Designing a minibinder for an IrrE N-terminal-like domain

The chemical problem at this site is to cover a leucine-rich, largely helical surface while accommodating the charged side chains along its border. The target is a bacterial IrrE N-terminal-like domain-containing protein, and the binder is a helical chain of 93 residues. Every structure here is computed, and every verdict on binding comes from those models rather than from measurement.

Target sequence: MMFGQGPLKGFRVPPLGVADIRRTAMRTREALGLTFPIDLGAFLEKLSTYLITLDVLEDGANGLPTGVEACWIPESLTLCLTEQVYEKACRNDPRSLFTVFHELGHALLGHRRTLNREPVGGAEIKTFEDSEWQANQFAAEILMPVDEIKYRGLRTGDDLADAFGVSTEAARIRVDRLKRRGEM

Starting binder sequence: KKDLLRVLLQAISDSPVIQAVLREHGVSDEDVEEAVVEFIKEQKGKGKSPREIVREFLRAVETDNTLFSRFRDSPAFVNFVAFFLALVLADLD

Computed backbone of the complex, before any changes:
Amino acid sequence: MMFGQGPLKGFRVPPLGVADIRRTAMRTREALGLTFPIDLGAFLEKLSTYLITLDVLEDGANGLPTGVEACWIPESLTLCLTEQVYEKACRNDPRSLFTVFHELGHALLGHRRTLNREPVGGAEIKTFEDSEWQANQFAAEILMPVDEIKYRGLRTGDDLADAFGVSTEAARIRVDRLKRRGEM
Amino acid sequence: KKDLLRVLLQAISDSPVIQAVLREHGVSDEDVEEAVVEFIKEQKGKGKSPREIVREFLRAVETDNTLFSRFRDSPAFVNFVAFFLALVLADLD
């Protein structure tokens, strides 16, 4: 019997801790040449340079299921976004930044995808075995890297939000978690 | 100067997800790294474009009796290698 925490959003995957996810995120940051703050619109335009397909789907019944903003299709190396997410990304919306890198987390952590919004039979999934938690952690690690936080001397959620272009809420959560781990 | 092939090989070596898949299939990371390098060399020698090479990798996973086809049902391996392969090839453009 395995216990999960947080909202049940994904399916059970092999467990990964923060250090494992951070290592993958930092290798990805290096490979993509990411600099901060990230220009999300420019990044999405550049996806064809990486030979990865970006597919923007109309809202409604012919696109992604209700409540699903994005997905990753491993068989065709395709990132799917709703029109709403894509339009916000072109305006550098901080939530869209997190949404995009959340989906890339599924890709780079090797998650097999069924639609994220479906419950998994009501069974509890431990946090570190939850595919959605892992993807969220990946996004937090790659968008708000500890080494960059330390290098720039950033201390507050407002500092992180300003430096990385993420939402104040995501930045404050990141700061709280880093402090609990003794990394800030 | 960025050596993206070296970054790819290091990413394979450092990924606990990929290493677990390799152990499950009894394949060393050196064998996979050599196979990826030889695959790129072979496809470029055939005059394939970067996009064609990425497509040929996905096809090799699905249809050929190659080292890669052993991982057909391991999305961790396929996604990781294909993503980083695409990055390496895009840099060469």

In the starting model, binder helix 6 lays F83, F84 and L87 against a nonpolar patch that includes target A31, L32, L104 and L108. Helix 1 runs past target R23 and R27, with binder D14 forming a salt bridge to the latter. Mutations always refer to the binder, and each candidate is built from and compared with the reference, the best design so far.

1. With L4F/V7G/L58F/L87K, predicted binding is much weaker. The model cannot place the binder reliably, so only the old contacts offer clues. Binder L87 lies against target A31, L32 and Y50, where a lysine charge is probably unwelcome. Glycine at position 7 also removes the side chain that meets target E30 and A31, and may loosen helix 1.

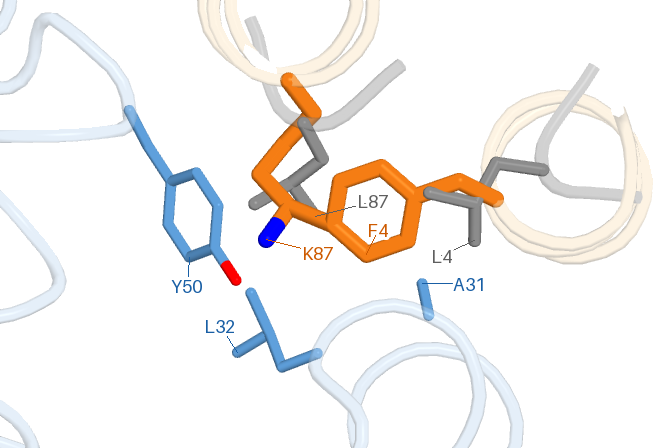
Close-up of L87K and L4F with target A31, L32 and Y50, showing old side chains in gray, new ones in orange and target residues in blue. Throughout, dashed lines are the polar contacts of just the one model drawn; a bond that most other predictions lack is treated as absent in the text.

2. D14W/L87F/A90M weakens predicted binding and leaves the pose uncertain. Tryptophan cannot replace the salt bridge from binder D14 to target R27. The other mutations add bulk at neighboring positions that both face target Y50, so lost charge pairing and crowding are each plausible causes.

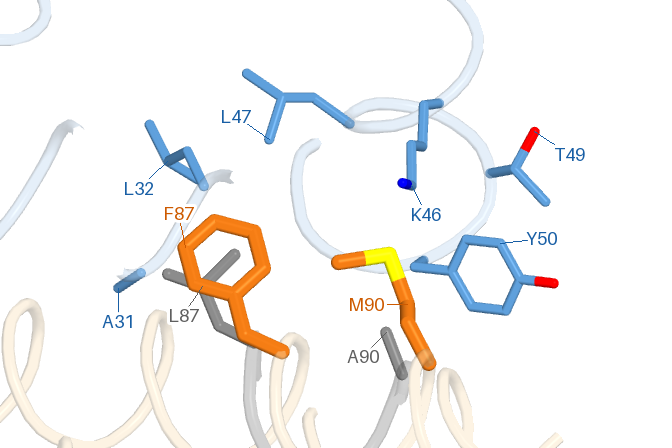
L87F and A90M beside target A31, L32, K46, L47, T49 and Y50.

3. Predicted binding is far weaker for V17K/R51E/A76S/N79Q, and no dependable pose emerges. In the reference, these positions touch target L16, L51, G110 and P74, respectively. Putting a charge against L16 may be costly, but with so much of the rim altered at once, no single mutation can be blamed.

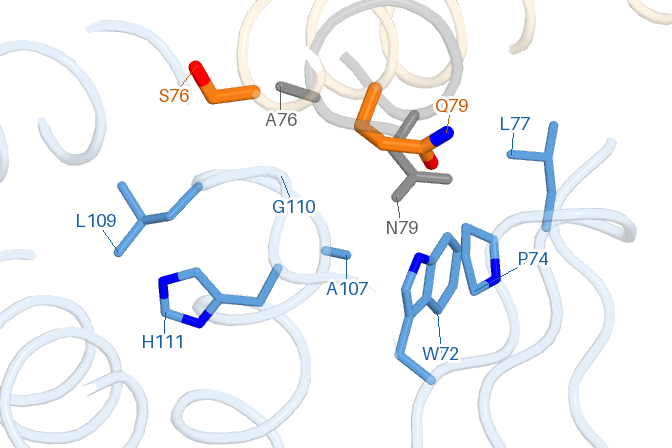
N79Q and A76S near target W72, P74, L77, A107 and G110.

4. K2Q/P50Y/A82W gives much weaker predicted binding, with no convincing placement. Binder K2 and P50 only graze the target, whereas A82 rests against target L77. A tryptophan may not fit where a methyl group does, although replacing the proline could also disturb helix 4.

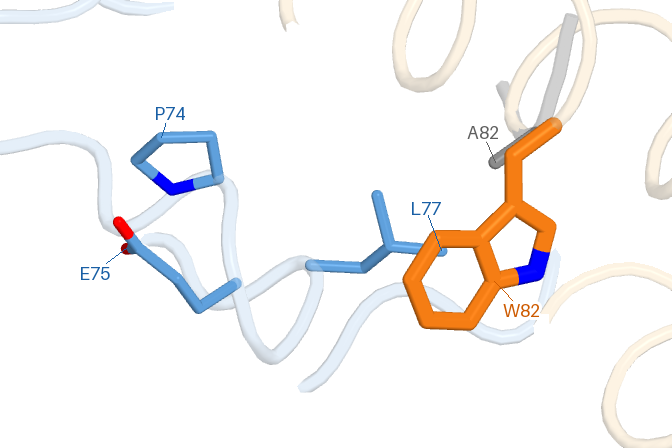
A82W with target P74, E75 and L77.

5. For V7K/L87W, predicted binding is weaker. Binder W87 hydrogen-bonds to the backbone of target L32 and packs against L32, F43, K46 and L47. However, K7 loses the valine's contact with target E30 and A31, binder A82 leaves target L77, and binder F83 trades target I52 for L47 and L51. The well-connected tryptophan apparently does not make up for changes elsewhere.

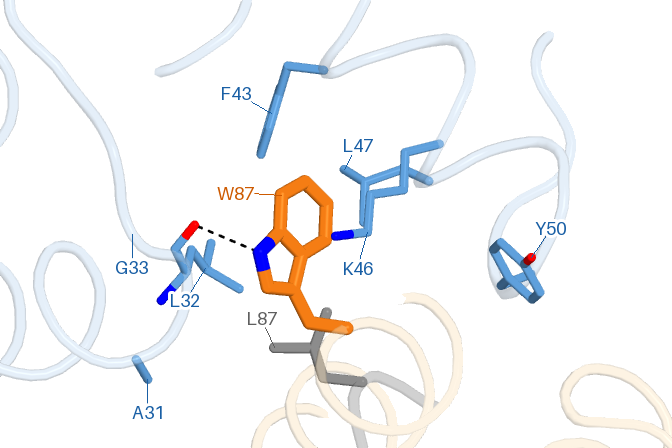
L87W among target A31, L32, F43, K46, L47 and Y50.

6. V7N/D14M/A86I makes predicted binding much weaker, and the binder has no settled position. Helix 1 gives up both the nonpolar valine against target A31 and the carboxylate paired with target R27, which may be explanation enough. Isoleucine also adds branched bulk where binder A86 just brushes target Y50 and L51.

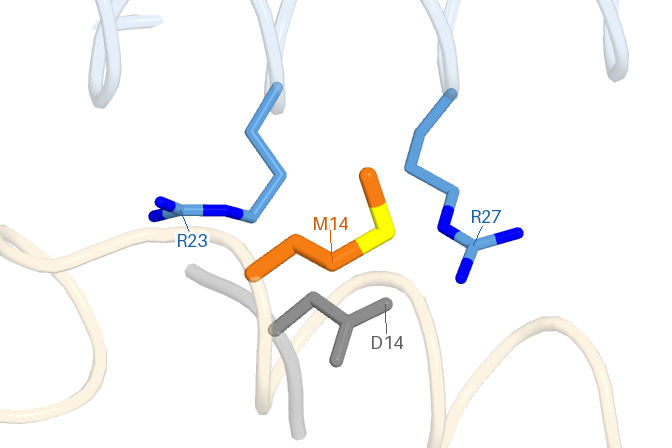
D14M, laid onto the reference pose, with target R23 and R27.

7. Combining N79V/F84L/A86S/L87A leaves predicted binding far weaker, without a trustworthy pose. Binder F84 spans target T28, A31 and L108, and leucine may fill that space poorly. Valine replaces the polar amide beside target P74, while L87A removes further nonpolar surface. Their separate effects cannot be resolved.

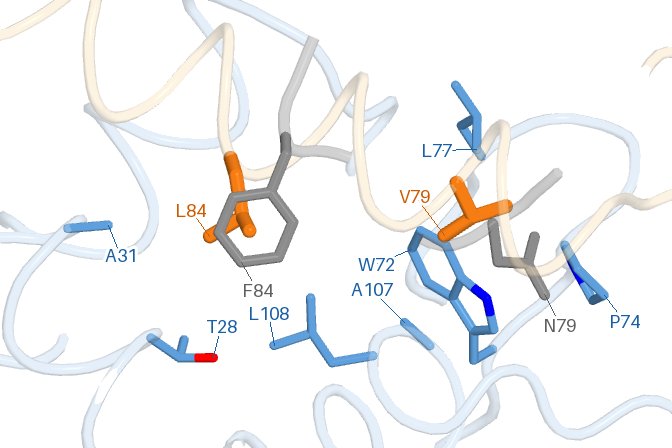
N79V and F84L with target T28, A31, W72, P74, L77 and L108.

8. With P75L/A86S, predicted binding is stronger. Binder P75 scarcely reaches target G110, but leucine packs against target R112, and S86 settles onto target L51. Either closer contact could account for the gain. A86S also appears in the much weaker candidate 7, so it is no guarantee alone. Both mutations carry forward in the new reference.

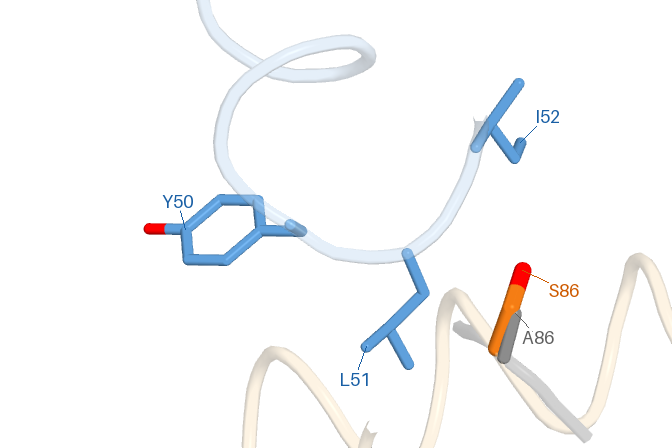
A86S beside target Y50, L51 and I52.

9. A11L/P50S/A82E/S86V yields much weaker predicted binding and an unresolved pose. Small binder residues that sit directly against the target all grow: A11 at target R27, A82 at L77 and S86 at L51. Crowding is a reasonable guess, perhaps compounded by the carboxylate placed beside L77.

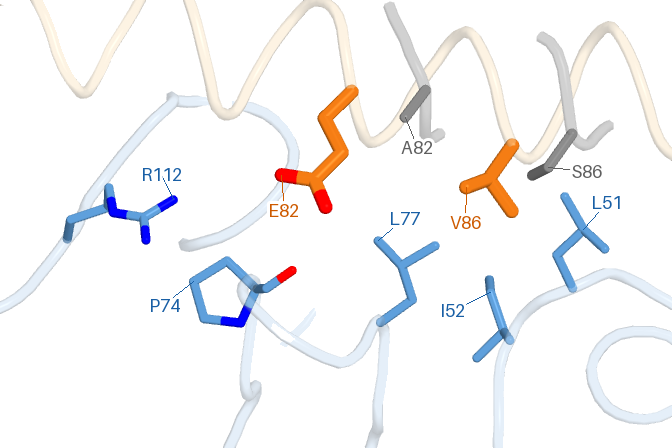
S86V and A82E near target L51, I52, P74, L77 and R112.

10. Predicted binding becomes far weaker with A11R/L85M, and the model finds no reliable arrangement. Binder L85 has no consistent target contact, so suspicion falls on position 11. Arginine there would bring both bulk and like charge up against target R27, though an indirect effect of methionine remains possible.

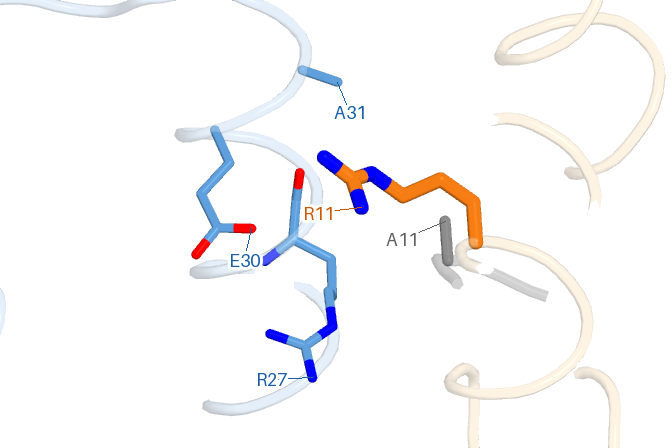
A11R with target R27, E30 and A31.

11. Q10D/E62R/L87A makes predicted binding much stronger. Binder D10 turns the glutamine's hydrogen bond to target R27 into a salt bridge, joining D14 at that arginine. Binder A87 keeps target A31 but releases L32, which binder F83 now contacts, suggesting that the smaller residue lets helix 6 reseat. Binder N79 gains a hydrogen bond to the backbone of target P74, and binder L75 meets target E75. R62 makes no steady contact. Since L87A also occurs in candidate 7, its value may depend on its company. This becomes the reference, with all three mutations kept.

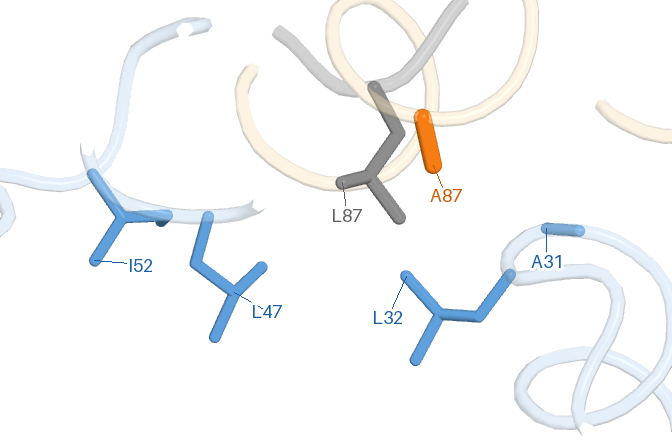
L87A with target A31, L32, L47 and I52.

12. For D10T/F84D/A87R, predicted binding is much weaker. The pose shifts, and binder T10 holds no steady contact in place of the salt bridge to target R27. D84 abandons the phenylalanine's packing on target T28, A31 and L108, as one might expect of a charge facing a largely nonpolar surface. R87 still touches target A31, and a new salt bridge from binder E24 to target R12 does not rescue the candidate.

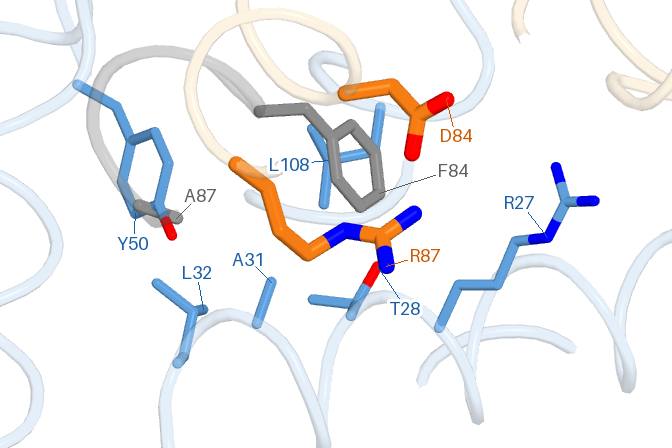
F84D and A87R with target R27, T28, A31, L32, Y50 and L108.

13. D10E/N79I/A90M leads to far weaker predicted binding, with no credible pose. In the reference, binder N79 hydrogen-bonds to target W72 and the backbone of P74, which an isoleucine side chain cannot do. Glutamate keeps the charge at position 10 but changes its reach, and methionine may crowd target Y50.

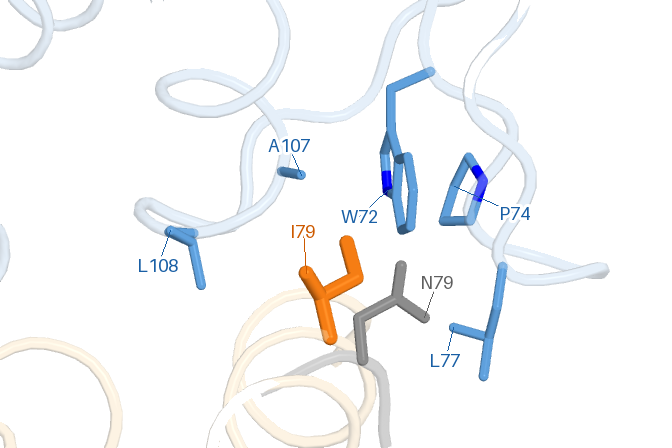
N79I among target W72, P74, L77, A107 and L108.

14. With A11G/L75E/A90T, predicted binding is again much weaker. The new glutamate leaves target P74 and E75 to form a salt bridge with target R112, and binder T90 still rests on target Y50. But binder G11 hardly touches target R27, binder D10 loses its salt bridge there, and binder P16 and A76 lose their packing. Glycine may loosen helix 1, or the new ion pair may pull the binder out of register.

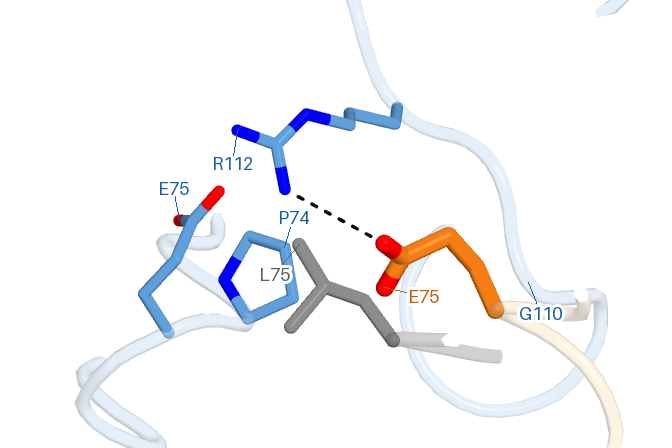
L75E with target P74, E75, G110 and R112.

15. D14N/V17T/L58R/A76V produces much weaker predicted binding, and the placement is uncertain. Asparagine resembles binder D14 in shape but lacks the charge to pair with target R27. Threonine and arginine add polarity where binder V17 meets target L16 and L109 and binder L58 meets target L77. Valine may also be too large against target G110.

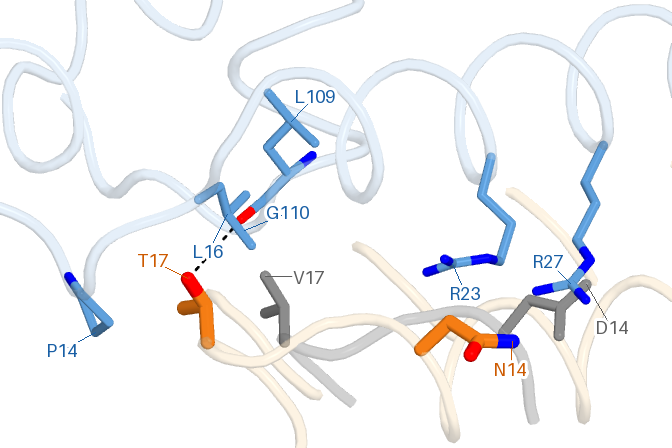
D14N and V17T near target L16, R23, R27, L109 and G110.

16. Predicted binding is far weaker with A11I/D14Y/F80H/V88R. The binder shifts, with I11 barely reaching target R27 and Y14 offering that arginine only a backbone hydrogen bond in place of a salt bridge. Binder H80 exchanges packing on target L108 for a hydrogen bond to its backbone, and R88 loses target A31. The new polar contacts seem poor compensation for the lost charge pairing and packing.

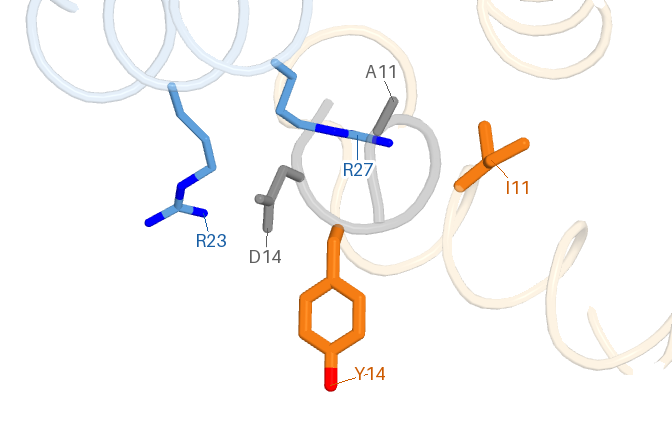
D14Y and A11I beside target R23 and R27.

17. V7I/E30D/F80V/D91L strengthens predicted binding. Binder I7 keeps the valine's contacts with target E30 and A31, and V80 still reaches target L108. Binder L91 lightly brushes the region around target L32 and K46, while binder D30 stays off the interface. Nearby, binder P16 gains target T24 and binder V17 gains G110, although some packing is lost, including that of binder A11 on target R27. A subtly better fit is plausible, but the contacts single out no cause. All four mutations enter the reference.

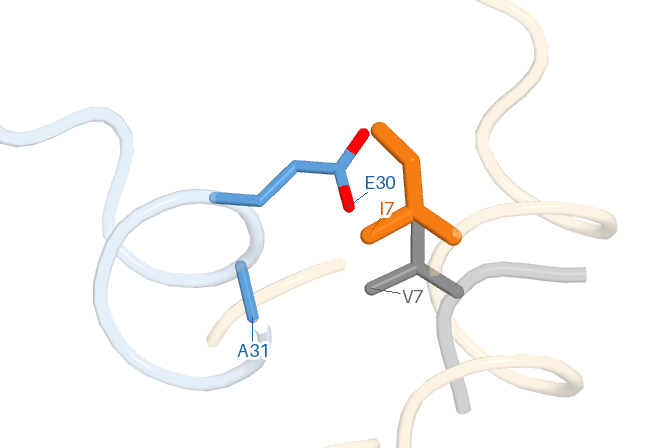
V7I against target E30 and A31.

18. R6K/I7K/F84Y/D93N gives weaker predicted binding. Binder Y84 preserves the ring's packing and adds a hydrogen bond to target T28. K7, however, loses target A31 and only skims E30, echoing candidate 5. Binder P16 and S86 also lose their packing on target T24 and L51, respectively. With K6 and N93 making no steady contact, lysine at position 7 is a likely culprit, though tyrosine is not cleared.

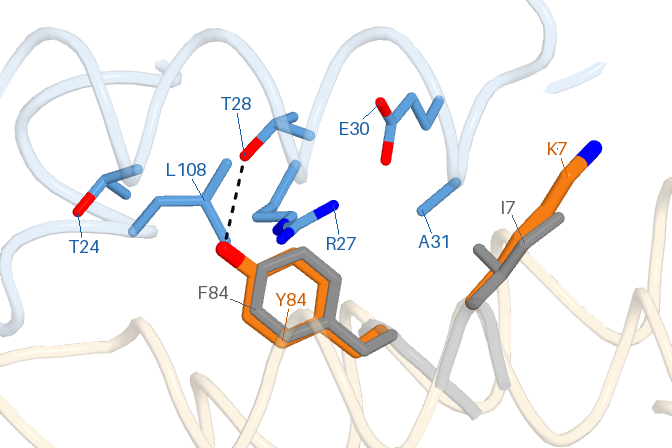
F84Y and I7K with target T24, R27, T28, E30, A31 and L108.

The best design overall is candidate 17, which carries V7I/Q10D/E30D/E62R/P75L/F80V/A86S/L87A/D91L. Its modelled interface is confident, and its predicted binding is much stronger than that of the starting design.

Final binder sequence: KKDLLRILLDAISDSPVIQAVLREHGVSDDDVEEAVVEFIKEQKGKGKSPREIVREFLRAVRTDNTLFSRFRDSLAFVNVVAFFLSAVLALLD

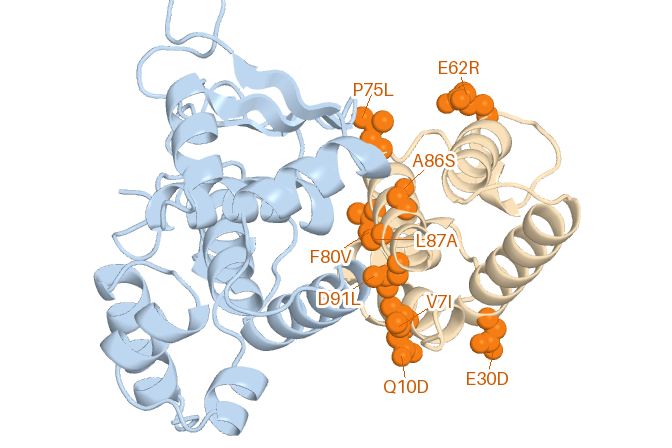
The whole final complex, with the target in pale blue, the binder in pale orange and side chains that differ from the start as orange spheres.

Because mutations always come in groups, the lessons are patterns rather than isolated effects. The predictions favor a nonpolar core on binder helix 6, with F83 against target L32, L47, L51 and L108, and F84 across T28, A31 and L108. Binder V80 and V88 extend that surface. Around it they favor small side chains, with binder A76 at target G110, S86 at L51, A87 at A31 and A90 at Y50, and alanine retained at binder positions 11 and 82.

At the rim, they favor aspartates at binder positions 10 and 14 to pair with target R27, and an asparagine at 79 to hydrogen-bond to the backbone of target P74. Aliphatic side chains suit binder positions 7, 17 and 75. The changes to avoid, judging by the predictions, are removing the charge of binder D14, putting glycine in helix 1, enlarging the small residues and pointing charges at the nonpolar patch. A new hydrogen bond or salt bridge is seldom favored when existing packing is lost along with it.